Researcher: The target is the Na+-translocating membrane potential-generating system MpsC domain-containing protein from a Bacillota bacterium.

Target sequence: MKFGVMEGRSMYQREIGHIIVQILKSATGKGPSFVRVSLSENILIVDIKGALTAMERTLLKDSIGNLGLIRIIRKKIMESAMNEFVNQLQEVTHIADLNVNRCNIEIDYENDRLIMIFICNQFLPE

Starting minibinder: MIEVKVIISGDIIVVYLIMPGDKPSEIADEVVKKLKKKLPKRKKAFIIITDSESNKFSDEDLILIFKAVEEKLKS

Folding the sequences together gives this model.
């Protein structure tokens, strides 16, 4: 599996993108083709393309009603990996008490796109 | 009174709502529908995030949200 193009303005954004790619690949077996990380205050926006698995695409092609189920599954995957994600965020940012208060996941099925929003307990660098 | 933060990244619009105290709120679907009505034809990903597990919003809250989104879209 090859990684897609990483897009970010700073070294932290690029490293966060790599962390997300690793988590998704480990949890789903599929690494995304494109990851863009945006930072604003305490909010981290991760825009991911090519992350939907063949199973997810098949379920959504069959019925758009399955979108809610897939969103729930993806949220639970990230929740189960949250301690790992936070630990790596702390390493990258050098902020030892950095934490994630909330994770929201949205799926843009038409564009094979996954959007993750992380609300942190404090401002992120840059 | 709620605090509204709006972040735009490409075609993604994030509306983060900071709610004071315990407020009953209605499901955010109405907010999303009303916001989609005011947006350009291009598809945008709306993500509404609140500190509360409840997503009920008063008419006053909705007005503040719309104003914040409109201001951000103008800049």
């Amino acid at each position: 599996m090859k990684f897609g193009v990483m897009e970010g303005r700073s070294m932290y954004q690029r490293e966060i993108g790599h962390i997300i790619v690793q988590i998704l690949k480990s949890a789903t077996g599929k690494g995304p083709s494109f990851v863009r990380v945006s930072l604003s205050e305490n909010i981290l926006i991760v825009d991911i393309k090519g992350a939907l698995t063949a199973m997810e695409r098949t379920l959504l092609k069959d019925s758009i009603g399955n979108l809610g189920l897939i969103r729930i599954i993806r949220k639970k995957i990230m929740e189960s990996a949250m301690n790992e994600f936070v630990n790596q965020l702390q390493e990258v940012t050098h902020i030892a008490d950095l934490n994630v208060n909330r994770c929201n996941i949205e799926i843009d099925y038409e564009n094979d796109r996954l959007i993750m929003i992380f609300i942190c307990n404090q401002f992120l660098p840059e | 009174m709620i605090e509204v933060k709006v972040i735009i990244s490409g075609d993604i619009i994030v509306v983060y709502l900071i709610m004071p105290g315990d407020k009953p709120s209605e499901i955010a679907d109405e907010v999303v529908k009303k916001l989609k009505k005011k947006l350009p034809k291009r598809k945008k990903a709306f993500i509404i995030i609140t500190d509360s597990e409840s997503n009920k919003f008063s008419d006053e809250d909705l007005i503040l949200i719309f104003k914040a989104v409109e201001e951000k879209l103008k800049s």

Modeller: All structures and outcomes here are computed predictions, untested by experiment.

Researcher: What does D11Y/I12K/T50Q do to the starting binder?

Modeller: It is expected to hurt badly, and no reliable complex emerges. Originally, binder D11 forms a salt bridge with target R113, I12 rests against target I45, D47, R113 and I115, and T50 makes a backbone hydrogen bond to target R102. Removing the acid while putting lysine among isoleucines may be costly.

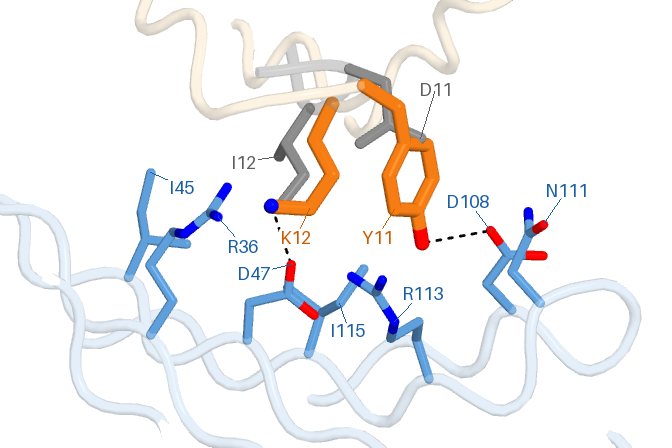
Binder substitutions I12K and D11Y near target I45, D47, R113 and I115, with old side chains gray, new ones orange and target residues blue. In every panel, a dashed line is a polar contact in that particular model; only those that persist from model to model count as bonds in the text.

Researcher: With the starting design still the parent, what about K5L/V14W?

Modeller: That mutant is far less likely to bind, by the model, and its placement is uncertain. Leucine cannot keep K5's salt bridge to target E41, and tryptophan may be too bulky where V14 meets target I45 and I117.

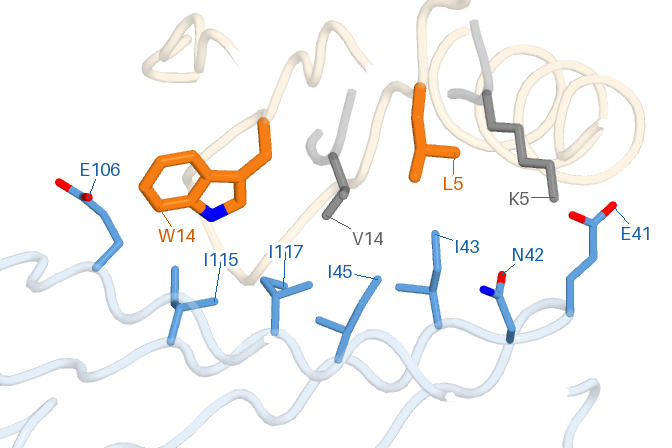
V14W and K5L, laid onto the parent's pose, near target E41, I45 and I117.

Researcher: And I12F/I49K?

Modeller: It is expected to reduce affinity. There is no dependable pose, but phenylalanine may crowd I12's site, and lysine would bring charge to where I49, on the third strand, contacts target N104, I117 and I119.

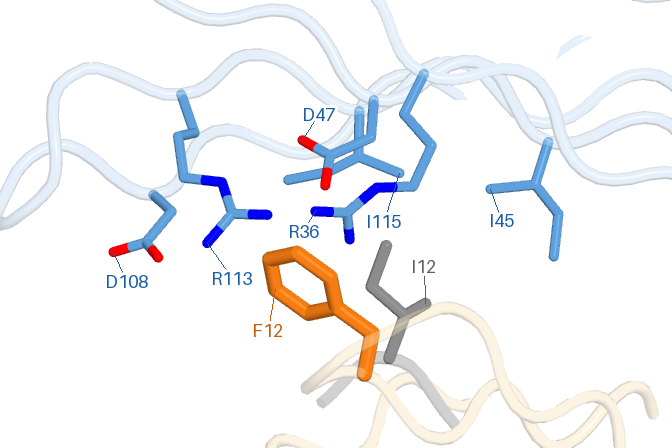
I12F beside target I45, D47, R113 and I115.

Researcher: How does K5D/I7V/I12V fare?

Modeller: By the model, it is less likely to bind, with no trustworthy placement. Aspartate could repel target E41, while the valines trim two side chains that touch target I45.

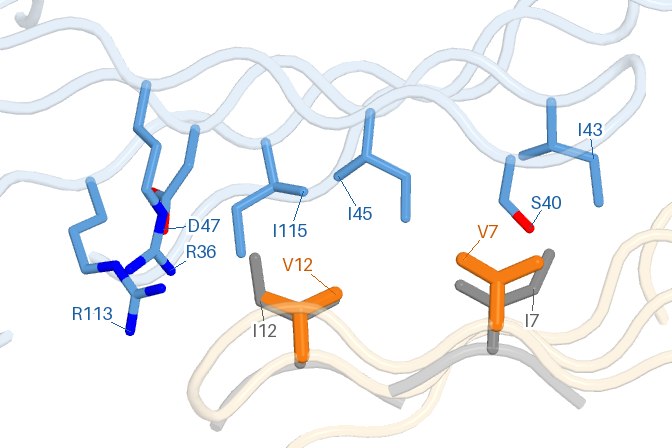
I12V and I7V near target S40, I43, I45 and I115.

Researcher: What comes of K5R/I7A/Y16N?

Modeller: It is expected to enhance affinity and becomes the parent. R5 reaches beyond target E41 to N42 and F123, while A7 still touches target I43 and I45. N16 keeps tyrosine's contacts with target I43 and I119 and adds a hydrogen bond to N42. The binder shifts, losing S9's backbone bond to target R36 but gaining a hydrogen bond from K72 to target S40. No substitution can be credited alone.

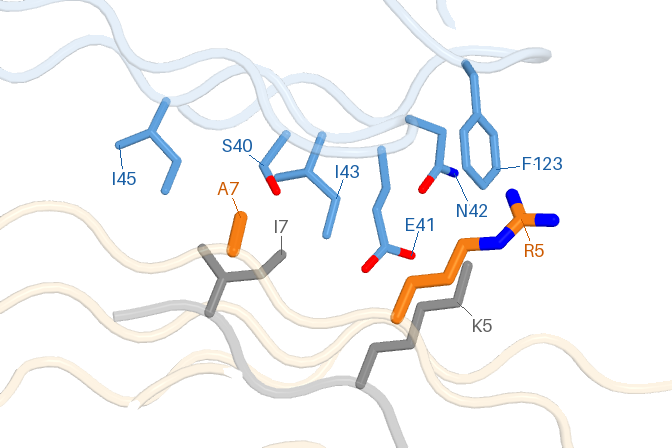
K5R and I7A near target E41, N42, I43, I45 and F123.

Researcher: On that parent, what about A7M/V14K/E26L?

Modeller: A large reduction in affinity is expected, and the complex is poorly defined. Lysine would put charge where V14 meets target I43, I45 and I117, and methionine may crowd the first strand. Binder E26, on the first helix, has no stable contact to lose.

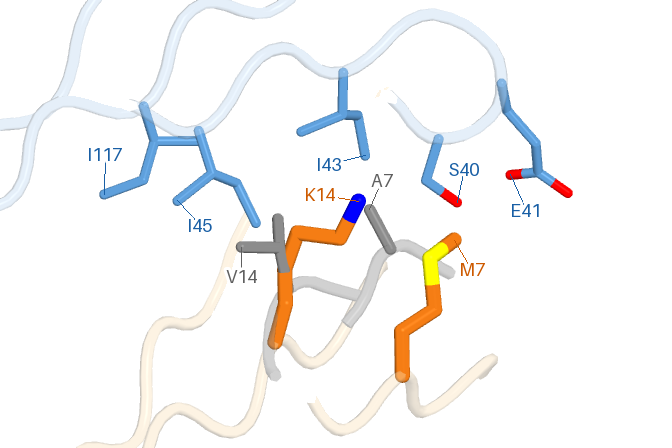
V14K and A7M near target I43, I45 and I117.

Researcher: And A7L/V14L/K72L?

Modeller: This is expected to hurt. L14 retains valine's partners, but the binder moves: L7 touches target S40 instead of I43 and I45, and R5 leaves target N42 and F123. Leucine also cannot make K72's hydrogen bond to target S40 or its salt bridge to E41.

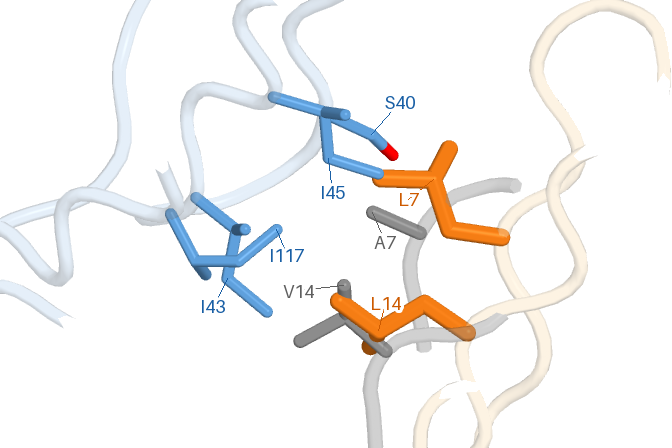
V14L and A7L beside target S40, I43, I45 and I117.

Researcher: What does A7G/P24K/A45I do?

Modeller: It is much more likely to bind, by the model, and is carried forward. G7 only grazes the target, but its neighbours V6 and I8 gain backbone hydrogen bonds to target S40 and S38. Removing the side chain may let the strands draw together, though glycine is not tested alone. Binder K44 also gains contact with target D108, while S9 loses its hydrogen bond to target S38. Binder K24 lies near the similarly charged target R102, and binder I45 makes no lasting contact.

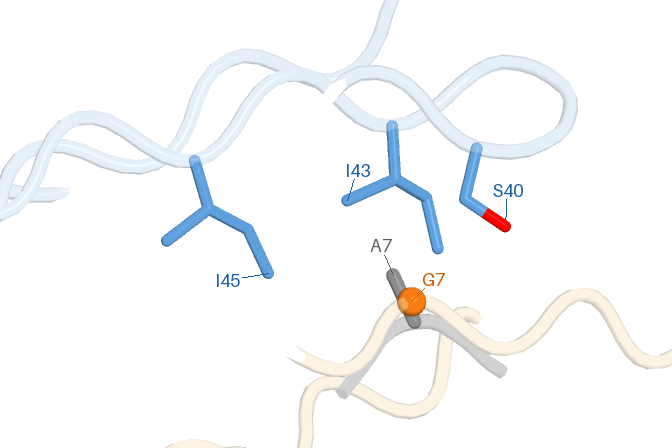
A7G beside target S40, I43 and I45.

Researcher: How about D11E/I12M/N16W?

Modeller: It is expected to reduce affinity sharply, leaving no credible pose. Tryptophan removes the amide that bonds to target N42, and the longer side chains at 11 and 12 may fit poorly around target D47.

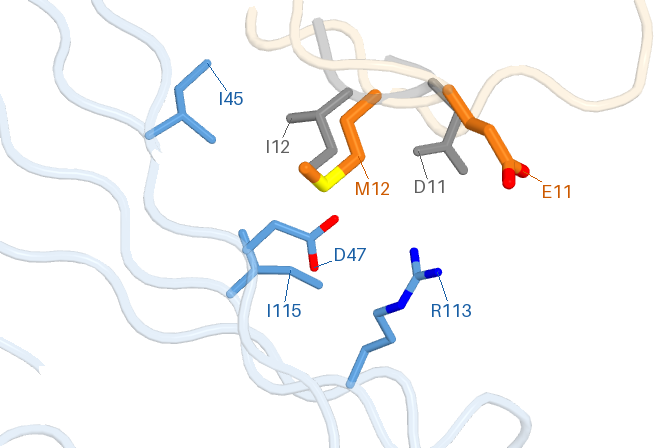
I12M and D11E near target I45, D47, R113 and I115.

Researcher: And V4K/V6L/K72N?

Modeller: By the model, this mutant is far less likely to bind. Position 4 still only brushes target E41, and L6 keeps the backbone bond to target S40. N72, on the second helix, loses lysine's links to target S40 and E41, plausibly because it is shorter and uncharged.

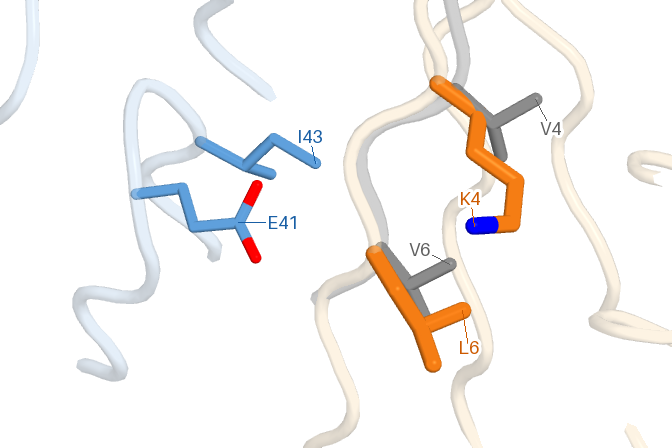
V6L and V4K near target E41 and I43.

Researcher: What happens with I8D/D11F/I12L?

Modeller: It is expected to hurt greatly, and the binder cannot be placed reliably. Phenylalanine forfeits the salt bridge to target R113. Aspartate is a poor strand former, so it may unsettle position 8's backbone bond to target S38.

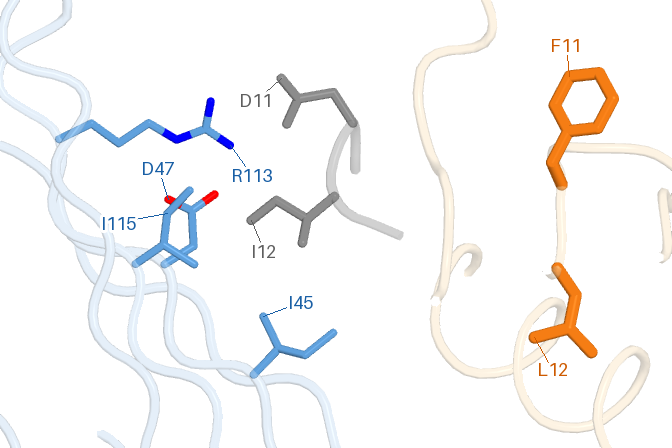
I12L and D11F, laid onto the parent's pose, near target I45, D47, R113 and I115.

Researcher: What about P20N/F46Y?

Modeller: The pair is expected to enhance affinity substantially, giving a new parent. Loop position 20 has no steady target partner before or after, and Y46 lies against target E106, I115 and I117, just as phenylalanine does. A hydroxyl may suit that partly polar patch, but the contacts do not explain the gain.

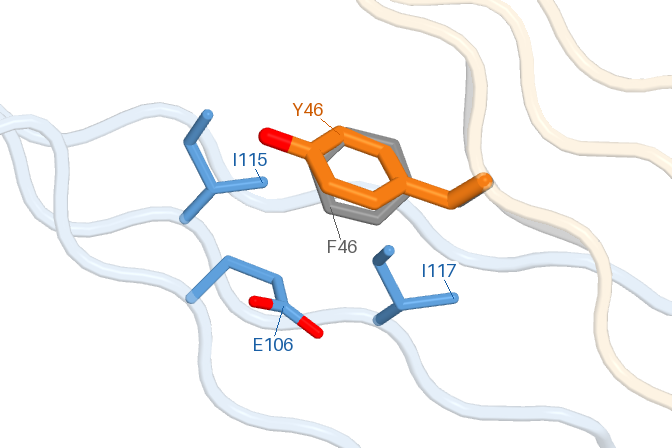
F46Y beside target E106, I115 and I117.

Researcher: And S9V/K72H?

Modeller: That is much less likely to bind, by the model. V9 adds contacts with target R36 and S38, but binder I8 loses its backbone bond to S38. H72 hydrogen-bonds to target E41, giving up the salt bridge and the bond to target S40. These losses may outweigh the additions, which include a backbone bond from V6 to target E41.

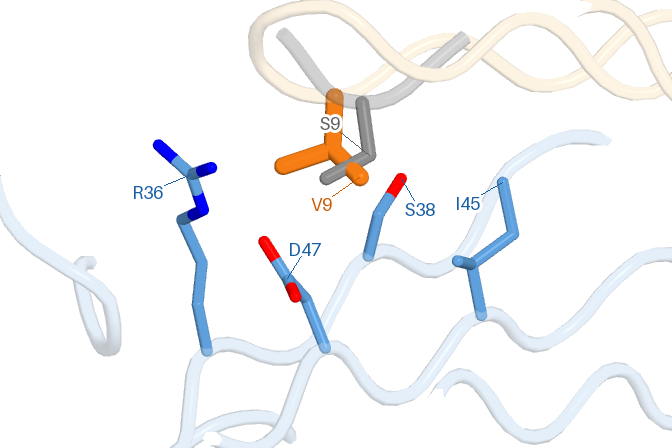
S9V near target R36, S38 and I45.

Researcher: How does R5Y/D11W/I49A compare?

Modeller: It is expected to hurt severely, with no convincing complex. The aromatics cannot preserve the salt bridges to target E41 and R113. In this parent I49 bonds to target R102 through its backbone, so alanine's effect is harder to judge.

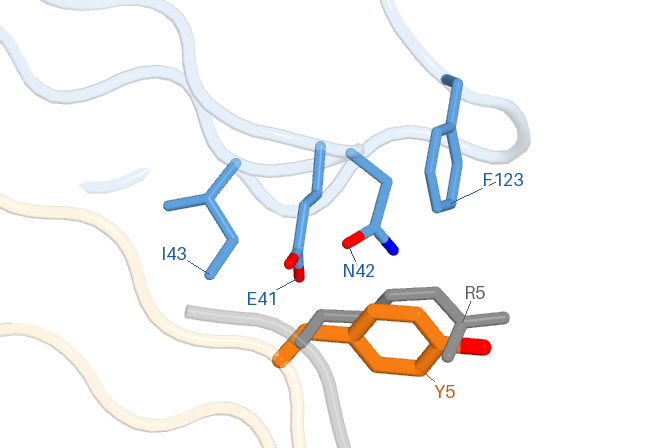
R5Y near target E41, N42 and F123.

Researcher: What does I8V/G21S/I63E change?

Modeller: Predicted affinity is essentially unchanged, so the parent stays. V8 keeps the backbone bond to target S38, and positions 21 and 63 make no persistent target contact in either design.

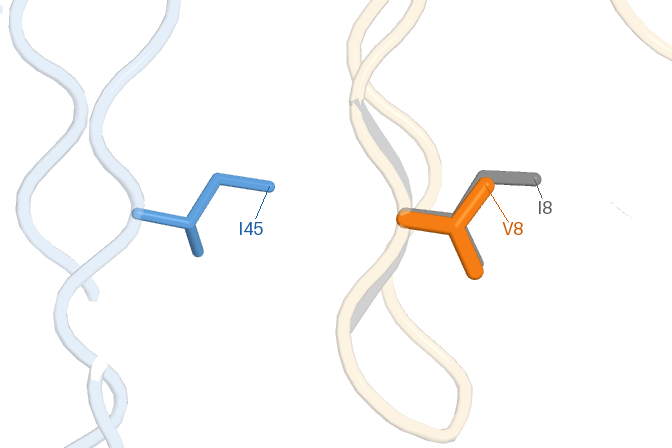
I8V near target I45.

Researcher: And R5K/I45A/Y46F?

Modeller: This is expected to reduce affinity greatly. K5 still touches target E41 and F123 but lacks arginine's salt bridge, and both it and N16 lose their links to target N42. The other substitutions undo parts of earlier gains without altering their own contacts, so the blame cannot be divided.

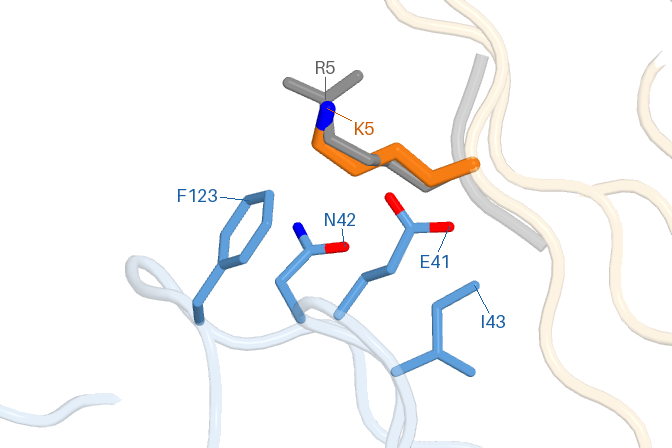
R5K near target E41, N42 and F123.

Researcher: Which design comes out best overall?

Modeller: The one carrying K5R/I7G/Y16N/P20N/P24K/A45I/F46Y. By the model, it is far more likely to bind than the start, and its interface is confidently predicted.

Final sequence: MIEVRVGISGDIIVVNLIMNGDKKSEIADEVVKKLKKKLPKRKKIYIIITDSESNKFSDEDLILIFKAVEEKLKS

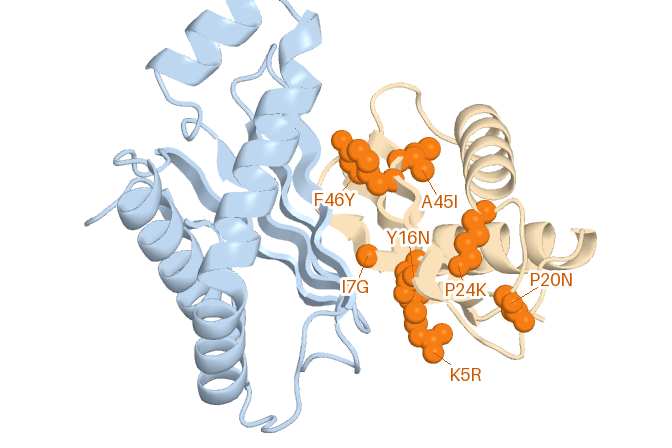
The whole final complex, with the target pale blue, the binder pale orange and side chains that differ from the start as orange spheres.

Researcher: What does this target want from a binder?

Modeller: The predictions favor nonpolar cover for the target's strand residues I43, I45, I115, I117 and I119, supplied by binder I12, V14, I48 and the ring of Y46. They also favor backbone hydrogen bonds from binder V6, I8 and I49 to target S40, S38 and R102, with a very small residue at position 7.

Around that core, they favor matched polar side chains: long, positive R5 and K72 at target E41, the N16 amide at target N42, acidic D11 at target R113, and basic K44 at target D108. They disfavor charge at binder positions 12 and 14, bulk at 7 and 16, and replacing D11, I12 or K72, although each of these lessons rests on substitutions made in combination.